The target is the SseB protein N-terminal domain-containing protein from Gemmataceae.

Target sequence: MSDEIQPFVVYRIDGAQMECALWQFKDGQKALAFFLSGDAATSFKESANLGPEWKIFCPAREALLQMLKGCHEAGIGYAVLDPDLERAKRIFNIQDILSAVAE

Starting nanobody, numbered sequentially along the chain: QVQLQESGGGLVQAGGSLRLSCAASGSGARLGRMGWYRQAPGKEREFVAGISSRGRPDYADSVKGRFTISRDNDTVYLQMNSLKPEDTAVYYCAAFGYNDDDALVFALYWGQGTQVTVSS

The predicted pose of the binder on its target:
């Protein structure tokens, strides 16, 4: 229990779809953004000037794994933890995450 | 906009079988990974089964060996065998959409849901 991490994502609802915010490296590549706390997600939301339709969500473990699989299959190869507009503090290779969980 | 429509739900006795279908329609997004989630009254929506665009499945532990997910293009199916009363829920189809050019978003589309009720 204490070793489980339940990160937050920044999202909005647009009709019948849920859109999760991505982060972009300087070379244009995209990454899934996730956050260790609601406060970190809120800080990102505010500094990115995202409107009030954007909210913060903590997906259950299986939902998070499906998001990571969906990203990887779409060619989004990285996740970044607690990024700001200019920097990603920690960068994770999604395939490495998925491989570690499968074992 | 992509629209997902589920069908195949209903009432069935414990031990029985049902087959759910989900058809995607509309324009604007390339659909990748698809799957099924369910929500029982008073509970959070939970993952049931997923399938990659190339057909590789994965399952929640609670349904392994009883449920089979399959896919034909953007139509996804869930064969549910050996149904139990605890499988009673609204089942939702989900699909990931991807637009790699301009938007800094990763989209998840949901269907309206189909009720599955398993009586004892």
């Amino acid at each position: 229990m204490s070793d489980e991490i339940q990160p937050f994502v920044v999202y909005r609802i647009d009709g019948a779809q849920m859109e999760c915010a991505l982060w972009q490296f300087k070379d244009g590549q995209k990454a899934l953004a996730f956050f260790l706390s609601g406060d970190a997600a809120t800080s990102f939301k505010e500094s990115a000037n995202l409107g009030p339709e954007w909210k913060i969500f903590c997906p259950a473990r299986e939902a998070l794994l499906q998001m990571l699989k969906g990203c990887h299959e779409a060619g989004i190869g990285y996740a970044v933890l607690d990024p700001d507009l200019e920097r990603a503090k920690r960068i994770f290779n999604i395939q490495d995450i998925l491989s570690a969980v499968a074992e | 906009q992509v629209q997902l429509q589920e069908s195949g739900g209903g009432l069935v006795q414990a031990g029985g079988s049902l087959r759910l279908s989900c058809a995607a329609s509309g324009s604007g997004a390339r659909l990748g990974r698809m799957g099924w989630y369910r929500q029982a009254p008073g509970k959070e929506r939970e993952f049931v089964a997923g399938i990659s665009s190339r057909g590789r499945p994965d399952y929640a532990d609670s349904v392994k060996g009883r449920f089979t997910i399959s896919r034909d293009n953007d139509t996804v199916y869930l064969q549910m065998n050996s149904l139990k009363p605890e499988d009673t829920a609204v089942y939702y189809c989900a699909a990931f959409g991807y637009n790699d050019d301009d938007a800094l978003v990763f989209a998840l589309y949901w269907g309206q849901g189909t009720q599955v009720t398993v009586s004892s």

Every structure and binding outcome described here was computed, and none was measured.

## Variant 1: Arg33Val

In the starting design, the nanobody's CDR1 residue Arg33 lay against target Lys69, Gly70 and Glu73, forming a salt bridge with Glu73 and a hydrogen bond with Gln66. With Arg33Val, predicted binding was sharply reduced, and no reliable complex emerged. A short, nonpolar valine probably could not replace arginine's reach or polar bonds.

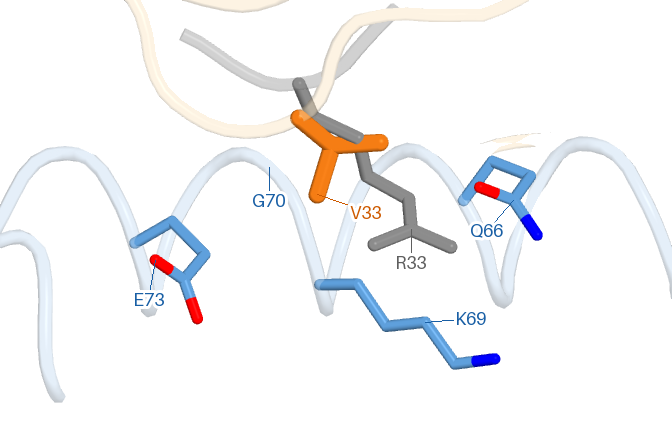
Arg33Val beside Gln66, Lys69, Gly70 and Glu73, with the old side chain gray, the new one orange and target residues blue. Here and below, any dashes link polar atoms that lie close in one sampled model; some don't hold up in repeat predictions, and the text doesn't count them.

## Variant 2: Arg33Thr/Tyr109Arg

Arg33 was replaced again, along with CDR3 Tyr109, which touched and hydrogen-bonded to target Gln17. The variant was far inferior by the score, and its placement was uncertain. Threonine, though polar, may also have been too short, but Tyr109Arg could have contributed.

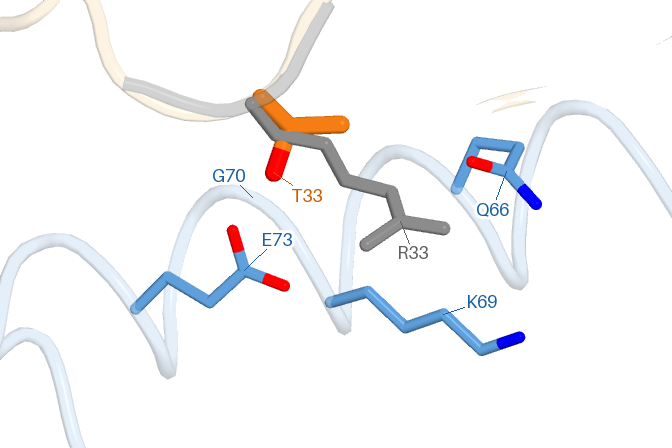
Arg33Thr, laid onto the earlier design's pose, near target Gln66, Lys69, Gly70 and Glu73.

## Variant 3: Ala103Pro

The backbone of CDR3 Ala103 made a hydrogen bond with target Lys30. Ala103Pro was predicted to bind better and became the current lead. Proline only grazed target Leu22 and Lys30, and the bond from Tyr109 to Gln17 disappeared, so the contacts did not explain the gain. The ring may have stiffened the loop in a suitable shape.

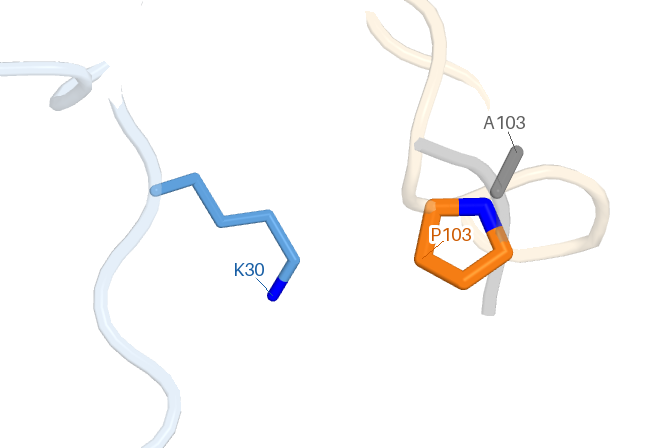
Ala103Pro next to target Lys30.

## Variant 4: Val105Ile

CDR3 Val105 rested against target Glu19 and Trp54. Lengthening it by one carbon was predicted to destabilize the complex greatly. Isoleucine kept both partners, leaving no evident cause, although the site may have had little spare room.

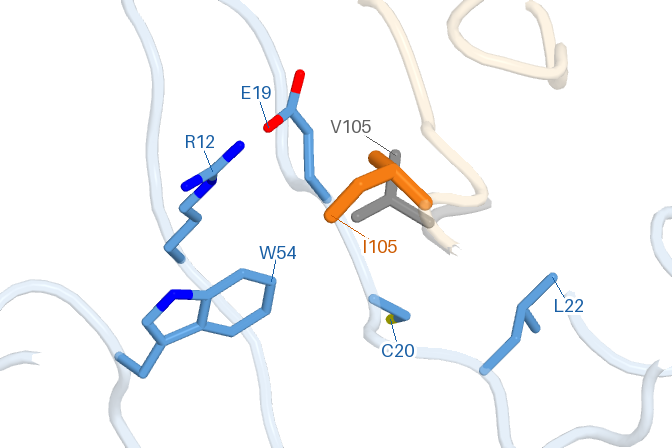
Val105Ile among target Arg12, Glu19, Cys20, Leu22 and Trp54.

## Variant 5: Phe96Trp/Phe106Leu

In CDR3, Phe96 covered the target's helical residues Gln66, Met67 and Gly70. Phe106 paired its backbone with target Cys20 and set its ring against Leu22, Gly70, Cys71 and Ile76. Predicted binding was greatly improved, and both substitutions joined the current lead.

Trp96 added target Met18 to its contacts, while Leu106 gave up only Gly70. Elsewhere, the backbone of binder Ser53 bonded to Glu73, and binder Leu108 settled against Met18. A larger ring beside a smaller aliphatic group may have filled this largely hydrophobic surface more evenly, though neither substitution was tested alone.

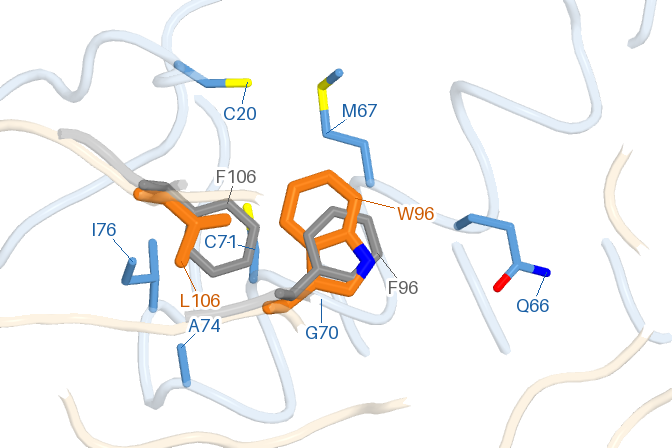
Phe96Trp and Phe106Leu with target Cys20, Gln66, Met67, Gly70, Cys71, Ala74 and Ile76.

## Variant 6: Arg30Ile/Tyr109Phe

CDR1 Arg30 only brushed target Ala74, and Tyr109 leaned on Gln17. The double variant was predicted to bind much worse than the current lead. Ile30 found no lasting partner, whereas Phe109 stayed on Gln17. Binder Asp58 lost its hydrogen bond to Gln66, and binder Tyr98 traded target Leu22 for Lys30, suggesting a wider shift that could not be assigned to either substitution.

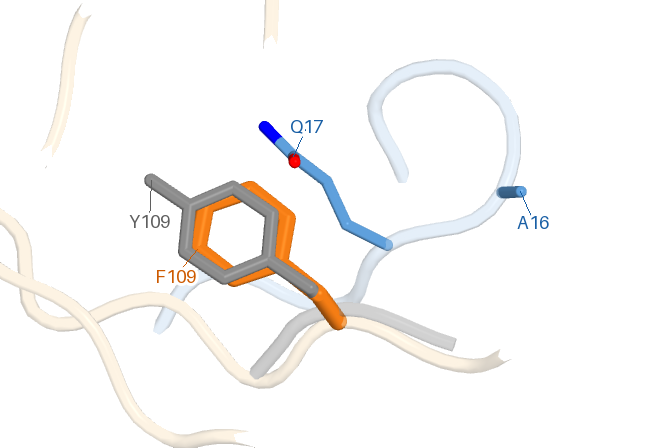
Tyr109Phe beside target Ala16 and Gln17.

## Variant 7: Pro103Gln/Leu108Thr

Pro103 made only glancing contacts, while CDR3 Leu108 met target Met18 through both its side chain and a backbone hydrogen bond. Replacing the two left a design that was far inferior by the score, with no dependable binding mode. A looser loop, poorer hydrophobic cover for Met18, or both could have been responsible.

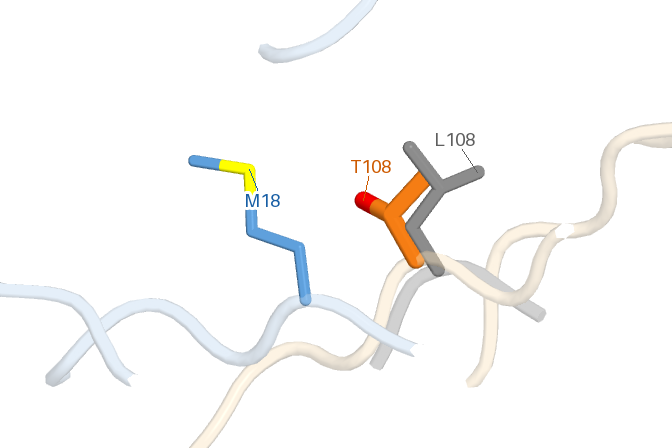
Leu108Thr next to target Met18.

## Variant 8: Tyr98Asp/Val105Trp

CDR3 Tyr98 lay on target Leu22 and Ile76, and Val105 on Glu19 and Trp54. Predicted binding fell steeply, and the nanobody could not be placed with confidence. Aspartate would have brought charge to a nonpolar patch, and tryptophan much more bulk to a site where even isoleucine had fared poorly.

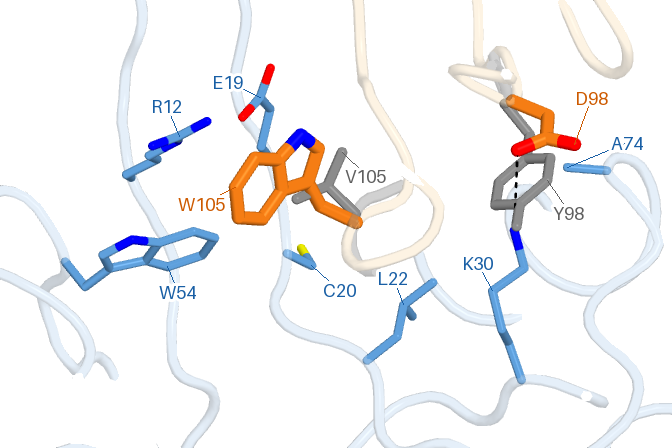
Tyr98Asp and Val105Trp with target Arg12, Glu19, Cys20, Leu22, Lys30, Trp54 and Ala74.

## Variant 9: Arg33Lys/Tyr98Trp

In the current lead, Arg33 still bonded to target Gln66 and lay along Lys69, Gly70 and Glu73, though without its salt bridge. Tyr98 covered Leu22 and Ile76. These two conservative substitutions were predicted to destabilize the complex severely, leaving its geometry unresolved. Lysine kept the charge but lacked arginine's flat, multiply bonding tip, and tryptophan may have been too large; either could have mattered.

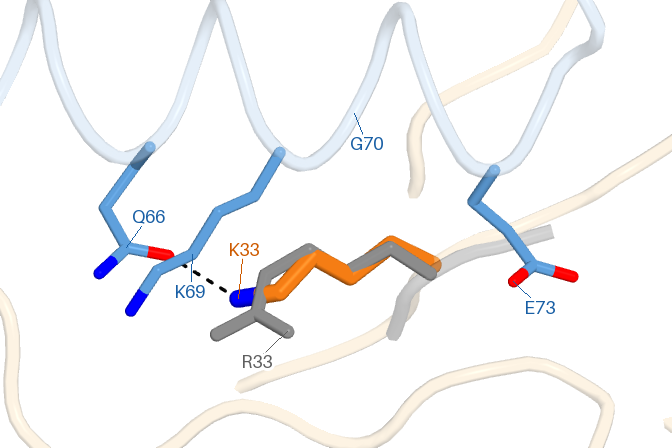
Arg33Lys near target Gln66, Lys69, Gly70 and Glu73.

## Variant 10: Arg33Val

Arg33Val was repeated on the current lead, removing the same contacts with the target's Gln66 to Glu73 stretch. It was again predicted to bind far worse and gave no trustworthy complex. The improvements in CDR3 apparently could not compensate for losing this arginine.

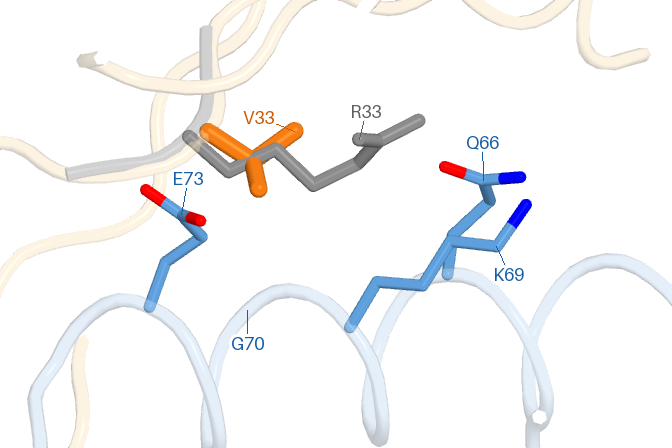
Arg33Val with target Gln66, Lys69, Gly70 and Glu73.

## Variant 11: Tyr98Phe

This substitution removed only the hydroxyl from the ring resting on target Leu22 and Ile76. Predicted binding was nevertheless greatly reduced. Phe98 kept Ile76 but left Leu22 for target Lys30 and Ala74. The Pro103 backbone gained a hydrogen bond to Lys30, while Asp58 lost its bond to Gln66. The hydroxyl may have helped orient the ring, although it had no evident hydrogen bond to the target.

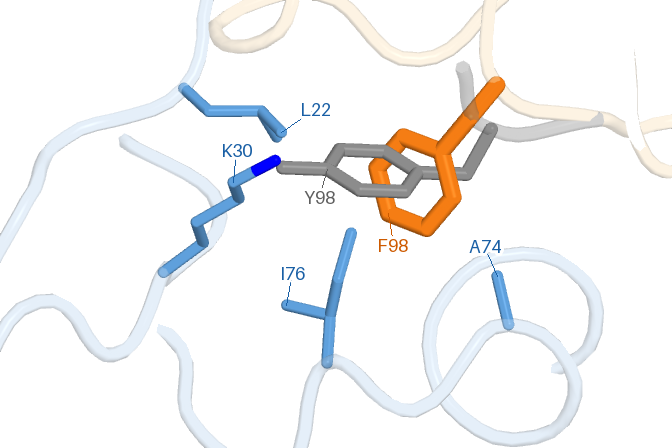
Tyr98Phe among target Leu22, Lys30, Ala74 and Ile76.

## Variant 12: Leu106Ala/Tyr109Asn

Leu106 filled the space by target Leu22, Cys71 and Ile76, and Tyr109 touched Gln17. By the score, the variant was markedly inferior. Ala106 retained the backbone bond to Cys20 and the Leu22 contact, but no longer reached Cys71 or Ile76. Tyr98 left Leu22 and Ile76 for Lys30, and Trp96 lost Gln66. Asn109 gained a hydrogen bond to Gln17, so lost hydrophobic packing seemed the likelier cause.

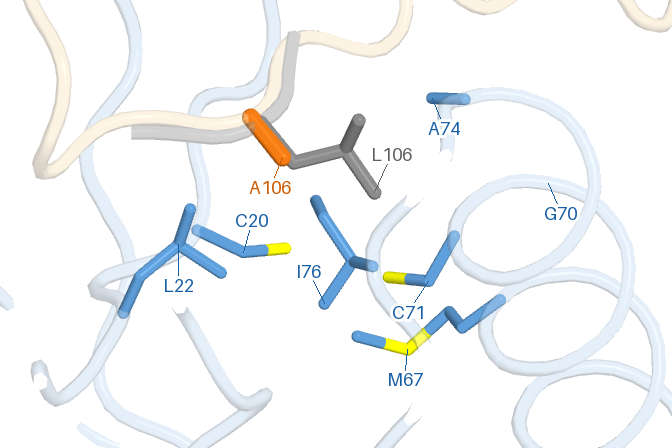
Leu106Ala with target Cys20, Leu22, Met67, Gly70, Cys71, Ala74 and Ile76.

## Variant 13: Asp102Arg/Tyr109His

CDR3 Asp102 sat near the similarly negative target Glu19, while Tyr109 touched Gln17 without bonding to it. The pair was predicted to stabilize the complex and was carried into the current lead. Arg102 formed a salt bridge with Glu19, despite approaching the positive target Arg12, and His109 hydrogen-bonded to Gln17. Turning repulsion into attraction and restoring a polar bond could each have helped.

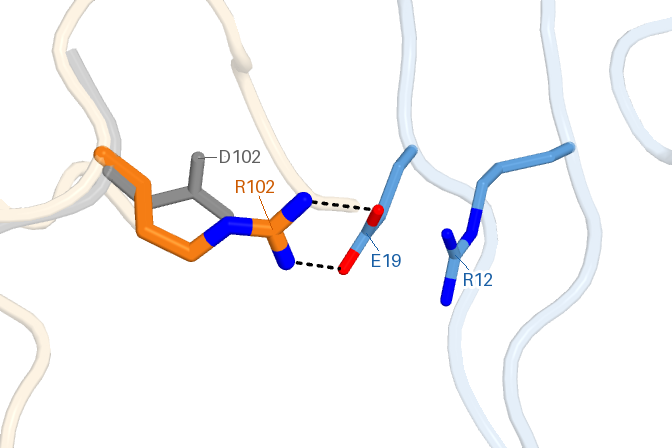
Asp102Arg beside target Arg12 and Glu19.

## Variant 14: Arg54Ser/Leu104Gly

CDR2 Arg54 had no persistent target contact. CDR3 Leu104 paired its backbone with target Leu22 and laid its side chain on Gln24 and Lys30. This variant was predicted to bind worse. Ser54 remained free, and Gly104 kept only the backbone bond. Arg33 regained its salt bridge to Glu73, while Ser53 lost a hydrogen bond there. Glycine's missing side chain and added flexibility were plausible costs.

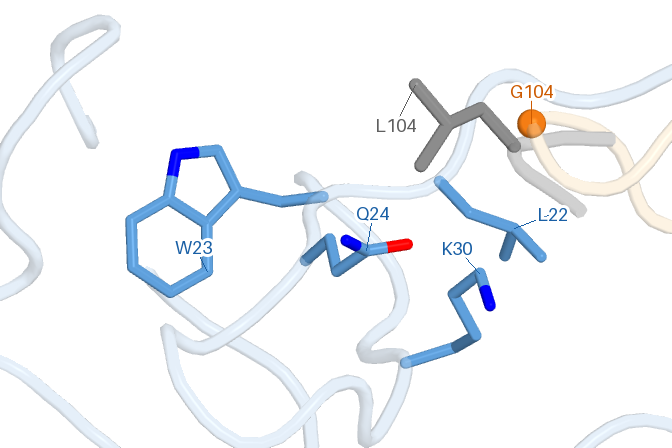
Leu104Gly near target Leu22, Trp23, Gln24 and Lys30.

## Variant 15: Arg54Ser

The nanobody's unengaged Arg54 was next replaced on its own. Predicted binding was essentially unchanged, and the current lead was retained. Serine likewise stayed clear of the target, which pointed to Leu104Gly as the source of the preceding loss.

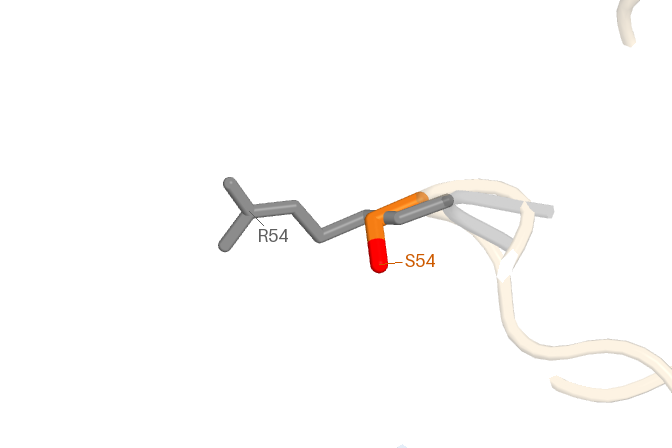
Arg54Ser, with no target residue close enough to be drawn.

## Variant 16: Arg33Asn/Val105Ile

Arg33 held its bond to target Gln66, and Val105 now rested on Glu19 alone. Predicted binding dropped sharply, with no convincing arrangement of the two proteins. Asparagine could donate hydrogen bonds but probably lacked the reach, and Val105Ile had already been unfavorable by itself.

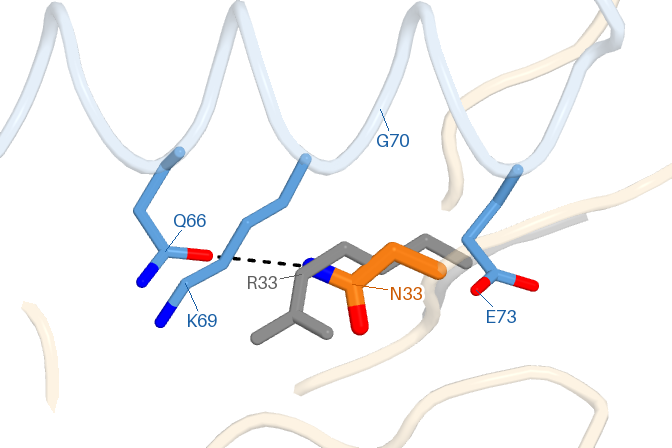
Arg33Asn beside target Gln66, Lys69, Gly70 and Glu73.

## Variant 17: Gly32Glu/Leu104Trp

CDR1 Gly32 made slight contact with target Glu73, while Leu104 bonded to Leu22 and touched Gln24 and Lys30. The variant proved far inferior by the score, and its docking was uncertain. Glutamate may have repelled Glu73 or strained the loop, and tryptophan may have crowded the backbone pairing.

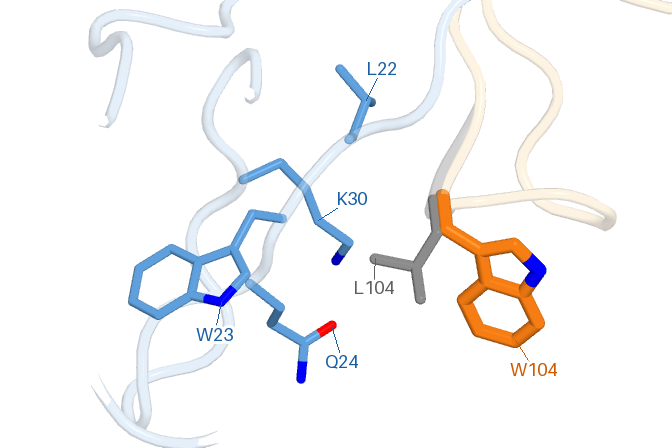
Leu104Trp near target Leu22, Trp23, Gln24 and Lys30.

## What the target favors

The best design was variant 13, carrying Phe96Trp/Asp102Arg/Ala103Pro/Phe106Leu/Tyr109His. It had a confidently modelled interface and was predicted to bind far better than the starting nanobody.

Final sequence: QVQLQESGGGLVQAGGSLRLSCAASGSGARLGRMGWYRQAPGKEREFVAGISSRGRPDYADSVKGRFTISRDNDTVYLQMNSLKPEDTAVYYCAAWGYNDDRPLVLALHWGQGTQVTVSS

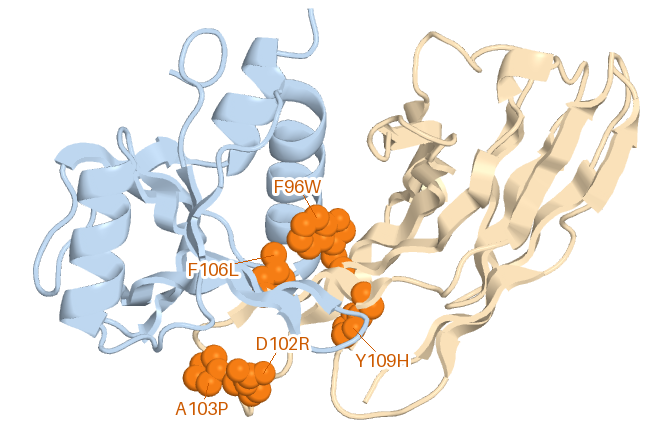
The final complex, with the target pale blue, the binder pale orange and side chains that differ from the start as orange spheres.

The predictions favored a binder that gripped two neighboring surfaces. Along the target's strand, binder residues 104, 106, 108 and 110 made backbone hydrogen bonds with Leu22, Cys20, Met18 and Ala16. The preferred side chains there were moderately sized and hydrophobic: leucine at 104, 106 and 108, and valine at 105. Proline suited position 103, and arginine at 102 together with histidine at 109 complemented target Glu19 and Gln17.

On the target's helix, the predictions favored Arg33, which no tested variant replaced successfully, and a broad aromatic ring at 96, with tryptophan gaining alongside Leu106. Binder Phe47, Ser53 and Asp58 supplied further contacts but were never varied. Between helix and strand, tyrosine at 98 was preferred over target Leu22 and Ile76.

The predictions argued against replacing Arg33 or Tyr98, enlarging Val105, or stripping the side chain from Leu104. With less certainty, since these came only in pairs, they also disfavored shrinking Leu106 or Leu108, adding bulk at 104, and placing an acid at 32 near target Glu73.